Editing a three-helix minibinder against the OBody AM3L15

The target is OBody AM3L15, a small protein from Pyrobaculum aerophilum. OBodies are engineered binding proteins built on the OB-fold, a compact barrel of beta strands.

Target sequence: VSPKKTHWTAEITPNLHGSEVVVAGWVAHLGDYGRVKIVKVSDREGGAAVPVYLERGKTPDHLFKVFAELSREDVVVIKGIVEAGWPVALDTGVEIFPSEIWILNKAKPLPID

The binder is a 70-residue minibinder with three helices, and it starts from this design.

Starting sequence: SNEEYRIYAALTEENKQLLAQYAVEEMGITGVLETNDEQHIMIIMRIALRDYLERVARGEVSAEILEGLQ

Co-folded model of the target and the binder:
């Protein structure tokens, strides 16, 4: 059973650095950079998505198998530790380092290959 | 950390590119040179700088990238 949500994505701010949170939403964006994988989770249209990153050697290995199954628009629940990140012009200055990723619903692929 | 960001922000653009190359060649972090996602780039550069600084401290790689501080 997936864990209960503790925060909306908008509530994930740098003052939570080091805290464990659970967010729920959909996959807004994915980036596969080899030993690093990035998933952005949104729970509000038009709001900033929170980045979640996986790092080989530090993130539990089974989460890389979960990442491989993710697609944009999938509904997910993610538990992890908030990390205050570096400032960038277009983000919240936070990231989540996950310990659990749950896929609640698989989005249908668009027929536009 | 704040200290890591201060180092990163002081790098010349040339040496930021060297750090991105380090991520690709030394850490196996692919695609970072091809993406336009600023958030992904910052996450990767933070991870790469941390690894680089640790290896410099252990004497495993040269401090060449740090010589371009502004």
């Amino acid at each position: 059973v997936s864990p209960k949500k503790t925060h909306w994505t908008a509530e994930i701010t740098p003052n939570l650095h080091g805290s464990e949170v659970v967010v729920a939403g959909w996959v807004a964006h994915l980036g596969d950079y080899g030993r690093v994988k990035i998933v952005k989770v949104s729970d509000r249209e038009g709001g900033a998505a929170v980045p979640v990153y996986l790092e080989r050697g530090k993130t539990p290995d089974h989460l890389f198998k979960v990442f491989a199954e993710l697609s944009r628009e999938d509904v997910v629940v993610i538990k992890g530790i908030v990390e205050a990140g570096w400032p960038v012009a277009l983000d919240t200055g936070v990231e989540i380092f996950p310990s659990e990723i749950w896929i609640l619903n698989k989005a249908k692929p668009l027929p536009i290959d | 950390s704040n200290e890591e960001y201060r180092i990163y922000a002081a790098l010349t653009e040339e040496n930021k590119q060297l750090l991105a190359q380090y991520a690709v060649e030394e850490m196996g972090i692919t695609g970072v040179l091809e993406t336009n996602d600023e958030q992904h780039i910052m996450i990767i550069m933070r991870i790469a700088l941390r690894d680089y600084l640790e290896r410099v401290a252990r004497g495993e790689v040269s401090a060449e990238i740090l010589e371009g501080l502004q």

The site on the target is a strand surface with loops at its edge. Its middle is greasy, with Val36, Ile38, Pro51 and Tyr53. Around that lie charged residues: Lys40, Arg35 and Lys58 are positive, while Glu55, Glu83 and Glu95 are negative. Trp86 stands out on a loop. The binder's helix 1 and helix 3 both lean on Trp86, helix 3 also covers the greasy middle, and the loop before helix 3 runs along the target's Tyr33 and Arg35. Everything below, shapes and outcomes alike, comes from a structural model; it is plausible, but no experiment has checked it. Each trial makes its edits together on the incumbent, the best design so far.

Trial 1 is Tyr5→Met/Val32→Ile/Met45→Tyr. Tyr5, on helix 1, lies against the target's Trp86. Val32, in the loop, only grazes the target's Tyr33, and Met45, on helix 3, only grazes Trp86. The trial is computed to be unfavorable, so the incumbent stays. Met5 still lies against Trp86 and the other two still graze their neighbors, so the contacts don't explain the loss. Giving up an aromatic ring beside Trp86 may be part of it.

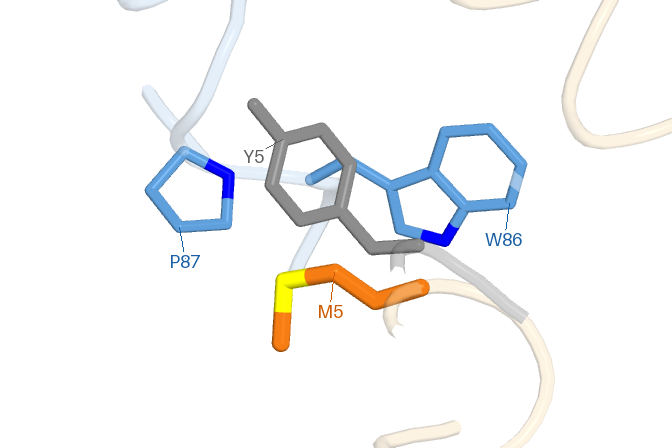
Close-up of Tyr5→Met, with the old side chain in gray, the new one in orange and the target's Trp86 and Pro87 in blue. Each close-up shows one of several predicted models, with close polar atoms joined by dashes; the text follows the consensus of the predictions, so the two can differ.

Trial 2 is Thr30→Ser/Ile43→Tyr/Arg46→Glu. Thr30, in the loop, pairs backbone to backbone with the target's Tyr33, and its side chain hydrogen-bonds to the backbone of Gly34. Ile43, on helix 3, packs against the target's Ile38, Pro51, Tyr53 and Glu95. Arg46, further along, forms salt bridges with Glu83 and Glu95 and covers Trp86. Together the edits are computed to be strongly unfavorable, and the incumbent stays. Ser30 loses the bond to Gly34, while Tyr43 gains one to Glu55. Glu46 now sits near the target's Glu95, and this meeting of two negative charges is a likely cost.

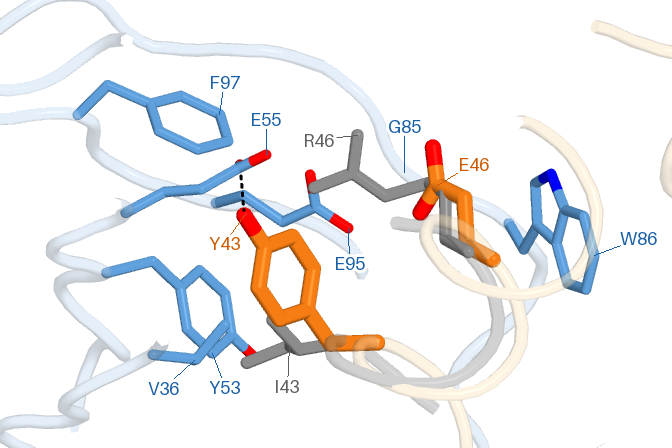
Close-up of Ile43→Tyr and Arg46→Glu beside the target's Val36, Tyr53, Glu55, Gly85, Trp86, Glu95 and Phe97.

Trial 3 is Asp37→Gln/His40→Thr/Ile43→Met. Asp37, in the loop, hydrogen-bonds to the target's His29 and forms a salt bridge with Lys40. His40, near the start of helix 3, hydrogen-bonds to Tyr33 and packs on Tyr33, Ile38 and Lys40. Ile43 fills the greasy middle. This set is computed to be strongly unfavorable; the incumbent is unchanged. The model no longer places the binder with confidence, so there are no new contacts to read. Gln37 carries no charge to pair with Lys40, which may contribute.

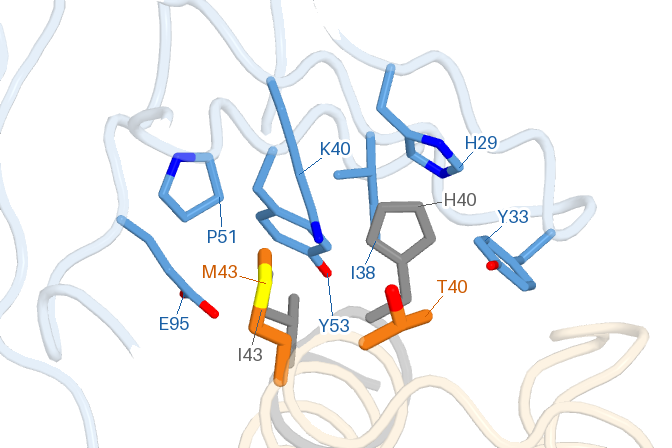
Close-up of His40→Thr and Ile43→Met near the target's His29, Tyr33, Ile38, Lys40, Pro51, Tyr53 and Glu95.

Trial 4 is Ser1→Thr/Glu4→Lys/His40→Phe. Ser1, at the front end, grazes the target's Trp86, and Glu4, on helix 1, packs against it. His40 has the contacts with Tyr33, Ile38 and Lys40 described above. The outcome is computed to be strongly unfavorable, and the incumbent holds. Again no trustworthy placement emerges. Phe40 cannot hydrogen-bond to Tyr33 through its side chain, a possible reason, though the other two edits may matter as well.

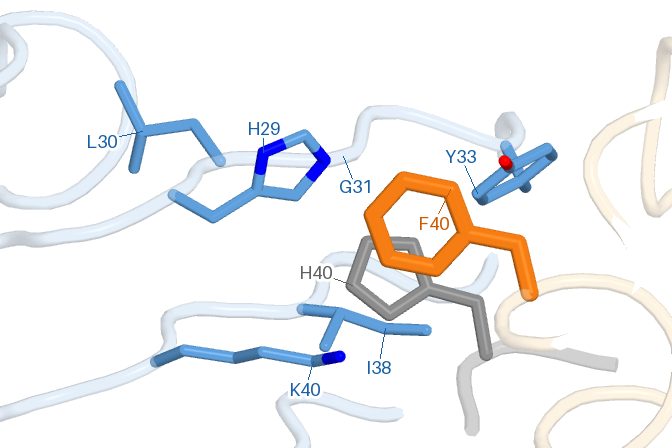
Close-up of His40→Phe near the target's His29, Leu30, Gly31, Tyr33, Ile38 and Lys40.

Trial 5 is Tyr8→Met/Glu38→Lys/Gln39→Phe. Tyr8, on helix 1, lies against the target's Trp86. Glu38, at the start of helix 3, grazes Leu90. Its neighbor Gln39 hydrogen-bonds to Lys40 and Asp91 and packs on Lys40 and Pro51. The model computes this combination to be strongly unfavorable, leaving the incumbent in place. The binder's position becomes uncertain. Phe39 has no polar group to offer Lys40 and Asp91, which could be one cause.

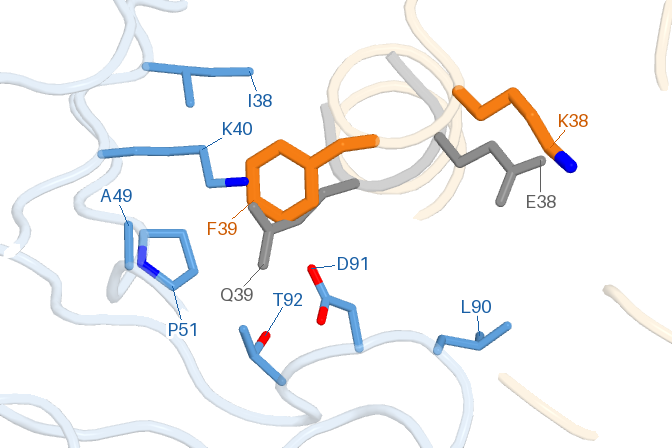
Close-up of Gln39→Phe and Glu38→Lys near the target's Ile38, Lys40, Ala49, Pro51, Leu90, Asp91 and Thr92.

Trial 6 is Tyr5→Val/Tyr8→Val/His40→Ser. Both tyrosines lie against the target's Trp86 from helix 1, and His40 works on Tyr33, Ile38 and Lys40 from helix 3. The trial is computed to be strongly unfavorable, and the incumbent remains. Val5 merely grazes Pro87, Val8 shifts to Pro87 and Leu90, and Ser40 keeps only its packing on Tyr33. Arg50 moves onto Trp86, but Arg46 loses its salt bridge with Glu83. The small valines probably cover Trp86 poorly, though Ser40 may share the blame.

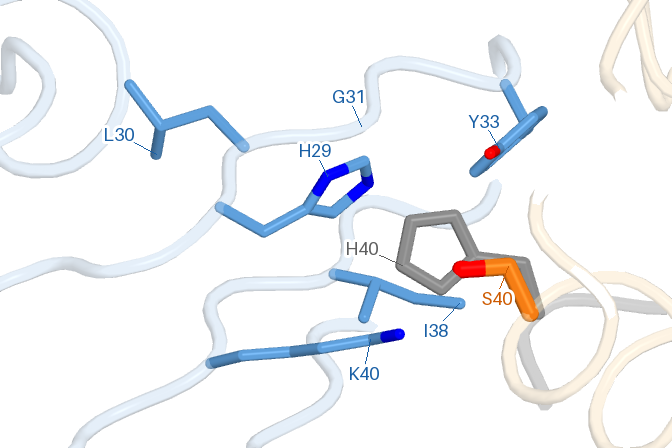
Close-up of His40→Ser near the target's His29, Leu30, Gly31, Tyr33, Ile38 and Lys40.

Trial 7 is Met27→Asp/Thr30→Trp/Met42→Phe. Met27, at the end of helix 2, grazes the target's Arg35. Thr30 holds Tyr33 and Gly34 through its hydrogen bonds, and Met42, on helix 3, packs on Trp86. These edits are computed to be strongly unfavorable, so the incumbent carries on. No confident arrangement of the complex survives. Trp30 is far larger than Thr and may not fit where the loop runs close to the target.

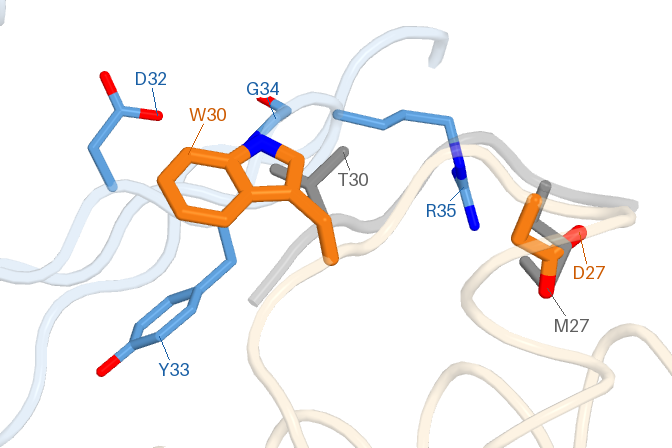
Close-up of Thr30→Trp and Met27→Asp near the target's Asp32, Tyr33, Gly34 and Arg35.

Trial 8 is Tyr5→Ile/Thr30→His/Ile43→Trp. Tyr5 packs on the target's Trp86, Thr30 hydrogen-bonds with Tyr33 and Gly34, and Ile43 sits among Ile38, Pro51, Tyr53 and Glu95. The combination is computed to be strongly unfavorable, and the incumbent does not change. The model cannot settle where the binder lies. The bulk of Trp43 in a space that held Ile is one plausible problem, but three contact positions change at once.

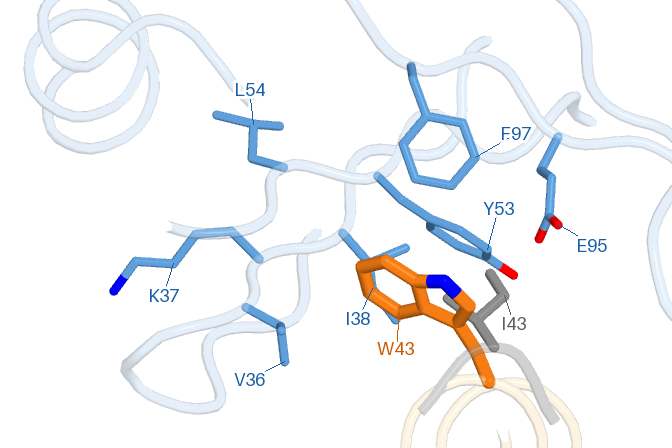
Close-up of Ile43→Trp near the target's Val36, Lys37, Ile38, Tyr53, Leu54, Glu95 and Phe97.

Trial 9 is Glu4→Asp/Thr35→Ser/Arg46→Lys. Glu4 packs on the target's Trp86 from helix 1. Thr35, in the loop, hydrogen-bonds to Tyr33 and packs on it. Arg46 forms salt bridges with Glu83 and Glu95 and covers Trp86. The trial is computed to be favorable, and the edited design becomes the incumbent. Asp4 now only grazes Trp86, and Ser35 keeps both of its predecessor's contacts. Lys46 keeps the salt bridges and the packing, and its side chain adds a hydrogen bond to the backbone of Ala84. That positive charge suits the target's two glutamates, but the gain cannot be assigned to one edit.

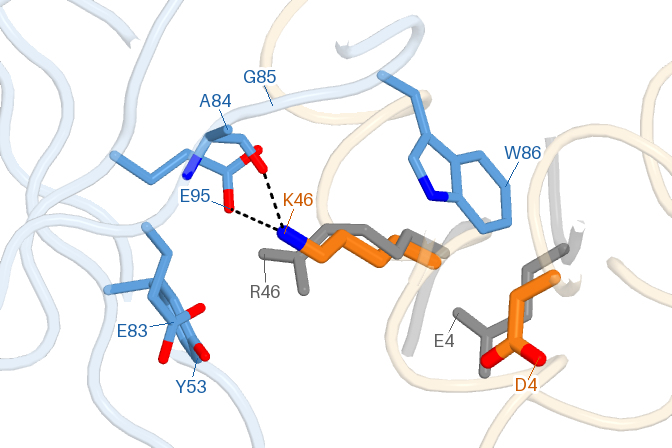
Close-up of Arg46→Lys and Glu4→Asp near the target's Tyr53, Glu83, Ala84, Gly85, Trp86 and Glu95.

Trial 10 is Asn2→Glu/Tyr8→Leu/Met27→Phe. Asn2, on helix 1, has no steady contact with the target. Tyr8 packs on Trp86, and Met27 grazes Arg35. The outcome is computed to be strongly unfavorable, and the trial 9 design stays as the incumbent. Leu8 still packs on Trp86, Phe27 packs on Arg35 and Glu55, Ile44 reaches Val36 and Ile38, and the binder's Glu54 pairs with Lys58. Against that, Lys46 loses its bond to Ala84 and Leu49 leaves Trp86. With gains and losses mixed, the contacts don't explain so large a drop.

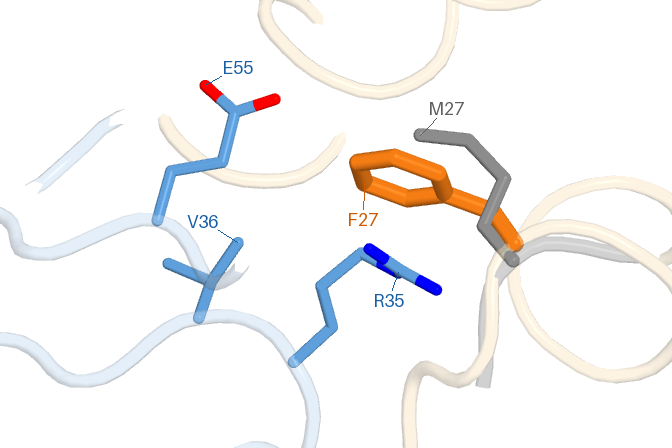
Close-up of Met27→Phe near the target's Arg35, Val36 and Glu55.

Trial 11 is Tyr8→Trp/Ile29→Tyr/Ile43→Val. Tyr8 packs on the target's Trp86, Ile29, in the loop, packs on Val36, and Ile43 fills the greasy middle. Taken together they are computed to be unfavorable, and the incumbent stays. Trp8 still covers Trp86, Tyr29 adds Arg35, and Asp4 and Thr30 pick up contacts with Trp86 and Gly34. Val43, however, no longer reaches Ile38 or Pro51, Asp37 loses its salt bridge with Lys40, and Gln39 lets go of Lys40. The smaller Val probably fills the greasy patch less well.

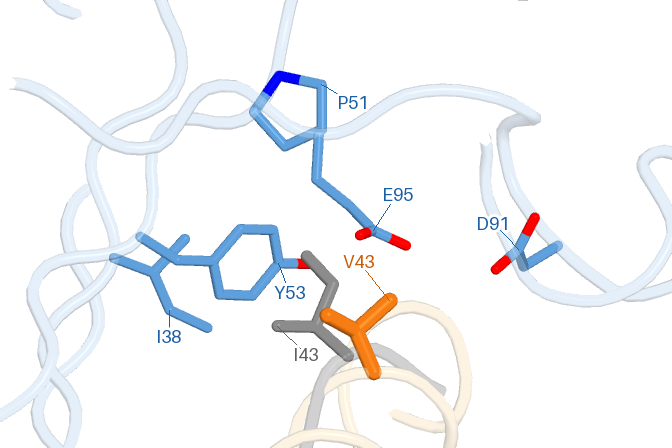
Close-up of Ile43→Val near the target's Ile38, Pro51, Tyr53, Asp91 and Glu95.

Trial 12 is Glu38→Pro/His40→Asp/Glu54→Lys. Glu38, at the start of helix 3, and Glu54, near its far end, have no steady contact with the target. His40 hydrogen-bonds to Tyr33 and packs on Tyr33, Ile38 and Lys40. This trial is computed to be favorable, and its design is the new incumbent. Asp40 keeps Tyr33 and Ile38, adds His29, and forms a salt bridge with Lys40. Asp37 also packs on His29, while Lys46 gives up Glu83 and Lys54 comes near the like-charged Lys58. The negative charge facing Lys40 is a likely help, though no trial isolates it.

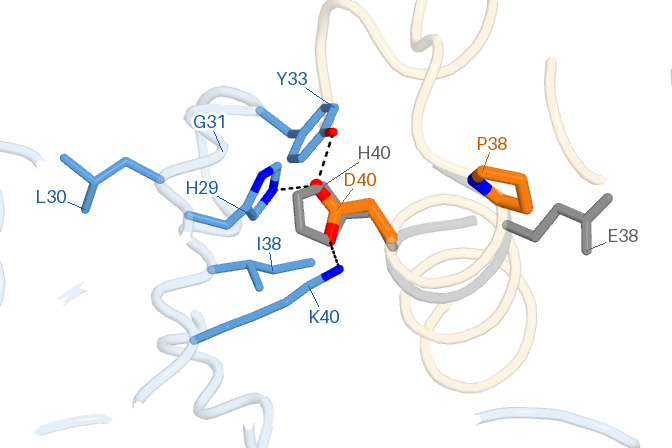
Close-up of His40→Asp and Glu38→Pro near the target's His29, Leu30, Gly31, Tyr33, Ile38 and Lys40.

Trial 13 is Thr12→Ser/Leu18→Gln/Leu33→Phe. Thr12 is in the loop after helix 1, Leu18 on helix 2 and Leu33 in the loop before helix 3; none has steady contact with the target. The effect is computed to be neutral, and the incumbent is kept. The new residues don't touch the target either, which fits the lack of change.

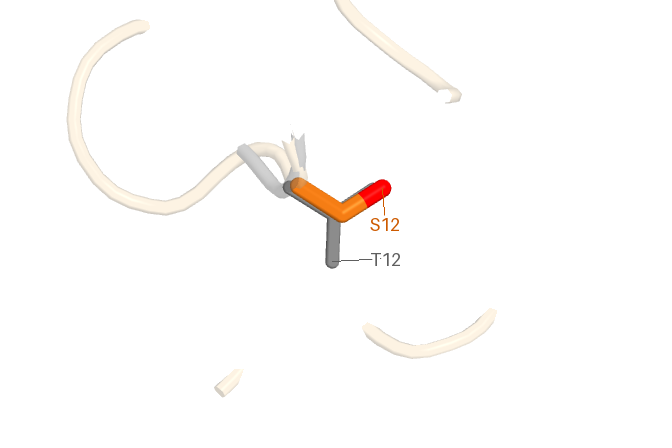
Close-up of Thr12→Ser, with no target residue close enough to be drawn.

Trial 14 is Gln21→Glu/Leu33→Phe/Asn36→Lys. Gln21 is on helix 2, and Leu33 and Asn36 are in the loop before helix 3, all without steady target contact. Here too the change is computed to be neutral, and the incumbent is retained. The replacements stay clear of the target. Gly28 loses its backbone pairing with the target's Arg35, yet the prediction barely moves, and the contacts don't say why.

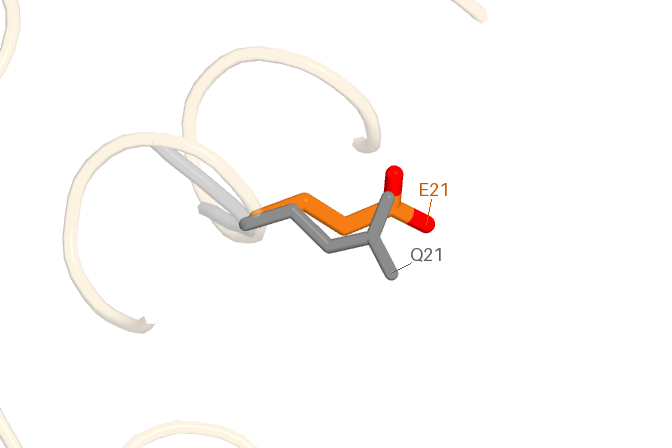
Close-up of Gln21→Glu, with no target residue close enough to be drawn.

Trial 15 is Asp37→Val/Ile43→Met/Met45→Ala. Asp37 packs on the target's His29 and forms a salt bridge with Lys40. Ile43 packs on Ile38, Pro51, Tyr53 and Glu95, and Met45 grazes Trp86. The set is computed to be strongly unfavorable, so the incumbent stands. Val37 still packs on His29 but has no charge for Lys40, a likely cost. Met43 keeps only Tyr53 and Glu95, Ala45 still grazes Trp86, and Gln39 stops packing on Lys40 and Pro51.

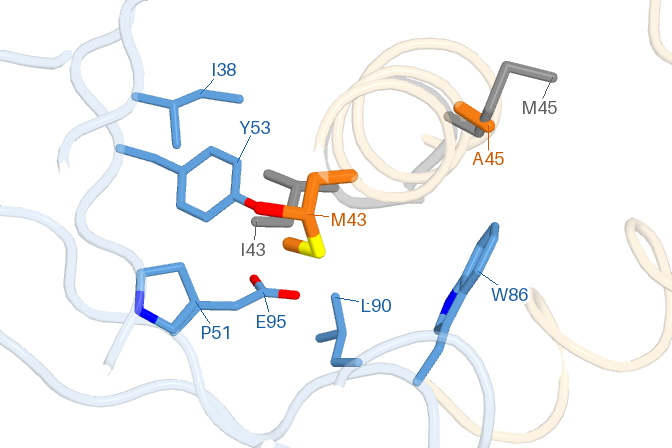
Close-up of Ile43→Met and Met45→Ala near the target's Ile38, Pro51, Tyr53, Trp86, Leu90 and Glu95.

Trial 16 is Val32→Leu/Asp40→Gln/Arg50→Pro. Val32 grazes the target's Tyr33. Asp40 hydrogen-bonds to His29 and Tyr33 and forms a salt bridge with Lys40. Arg50, on helix 3, forms a salt bridge with Glu55, though Lys58 is close by. The trial is computed to be strongly unfavorable, and the incumbent is untouched. The model loses a confident placement. Gln40 and Pro50 each remove a charge that was paired with the target, which may be why.

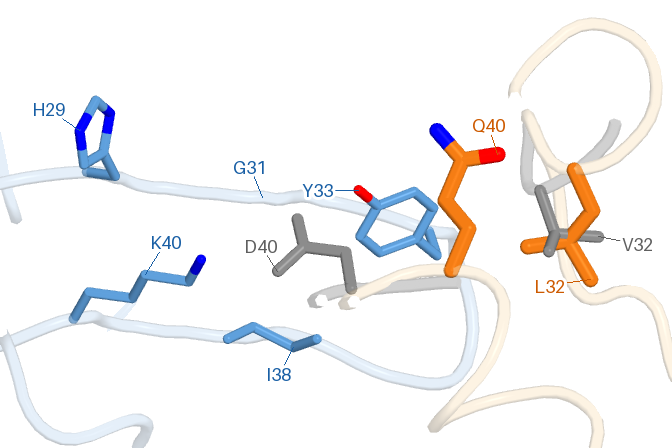
Close-up of Asp40→Gln and Val32→Leu near the target's His29, Gly31, Tyr33, Ile38 and Lys40.

The best design overall is therefore the one from trial 12. It carries Glu4→Asp/Thr35→Ser/Glu38→Pro/His40→Asp/Arg46→Lys/Glu54→Lys, is computed to be favorable against the start, and has a confidently predicted interface.

Final sequence: SNEDYRIYAALTEENKQLLAQYAVEEMGITGVLESNDPQDIMIIMKIALRDYLKRVARGEVSAEILEGLQ

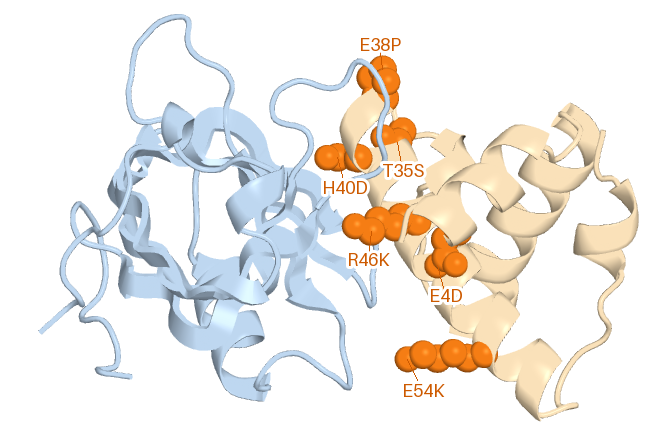
The whole final complex, with the target in pale blue, the binder in pale orange and the side chains that differ from the start as orange spheres.

What does this target want from a binder? Every trial changes three residues, so these are leanings, not proofs. Around the target's Lys40, the predictions favor negative charge. Asp at 37 and Asp at 40 both pair with it, and every trial that puts an uncharged residue at either position does badly. Near Glu83 and Glu95 they favor the opposite, a positive residue at 46: Lys appears in a favorable trial, Glu in a strongly unfavorable one. Arg50 plays a similar part with Glu55.

Over the greasy middle, the predictions favor Ile at 43. Trials with Val, Met, Tyr or Trp there all lose ground, which hints that size and shape matter, though other edits always came along. For Trp86 they favor keeping Tyr at 5 and 8, with Met42 and Leu49 alongside. Contact alone is not enough, since Leu and Trp at 8 still touch Trp86 in trials that fail. In the loop, Thr30 is best left alone, while position 35 seems to need a small hydroxyl residue, Ser or Thr, that can bond to Tyr33. Gln39, which bonds to Lys40, looks better polar than greasy.

The things to avoid are like charges facing each other, bulky residues where the loop runs close to the target, and uncharged replacements for paired charges. Lys54, near the target's Lys58, is a possible weak spot that the best design still carries. Positions that face away from the target, such as 12, 18, 21, 33 and 36, appear tolerant, so the predictions give little reason to expect stronger binding from changes there.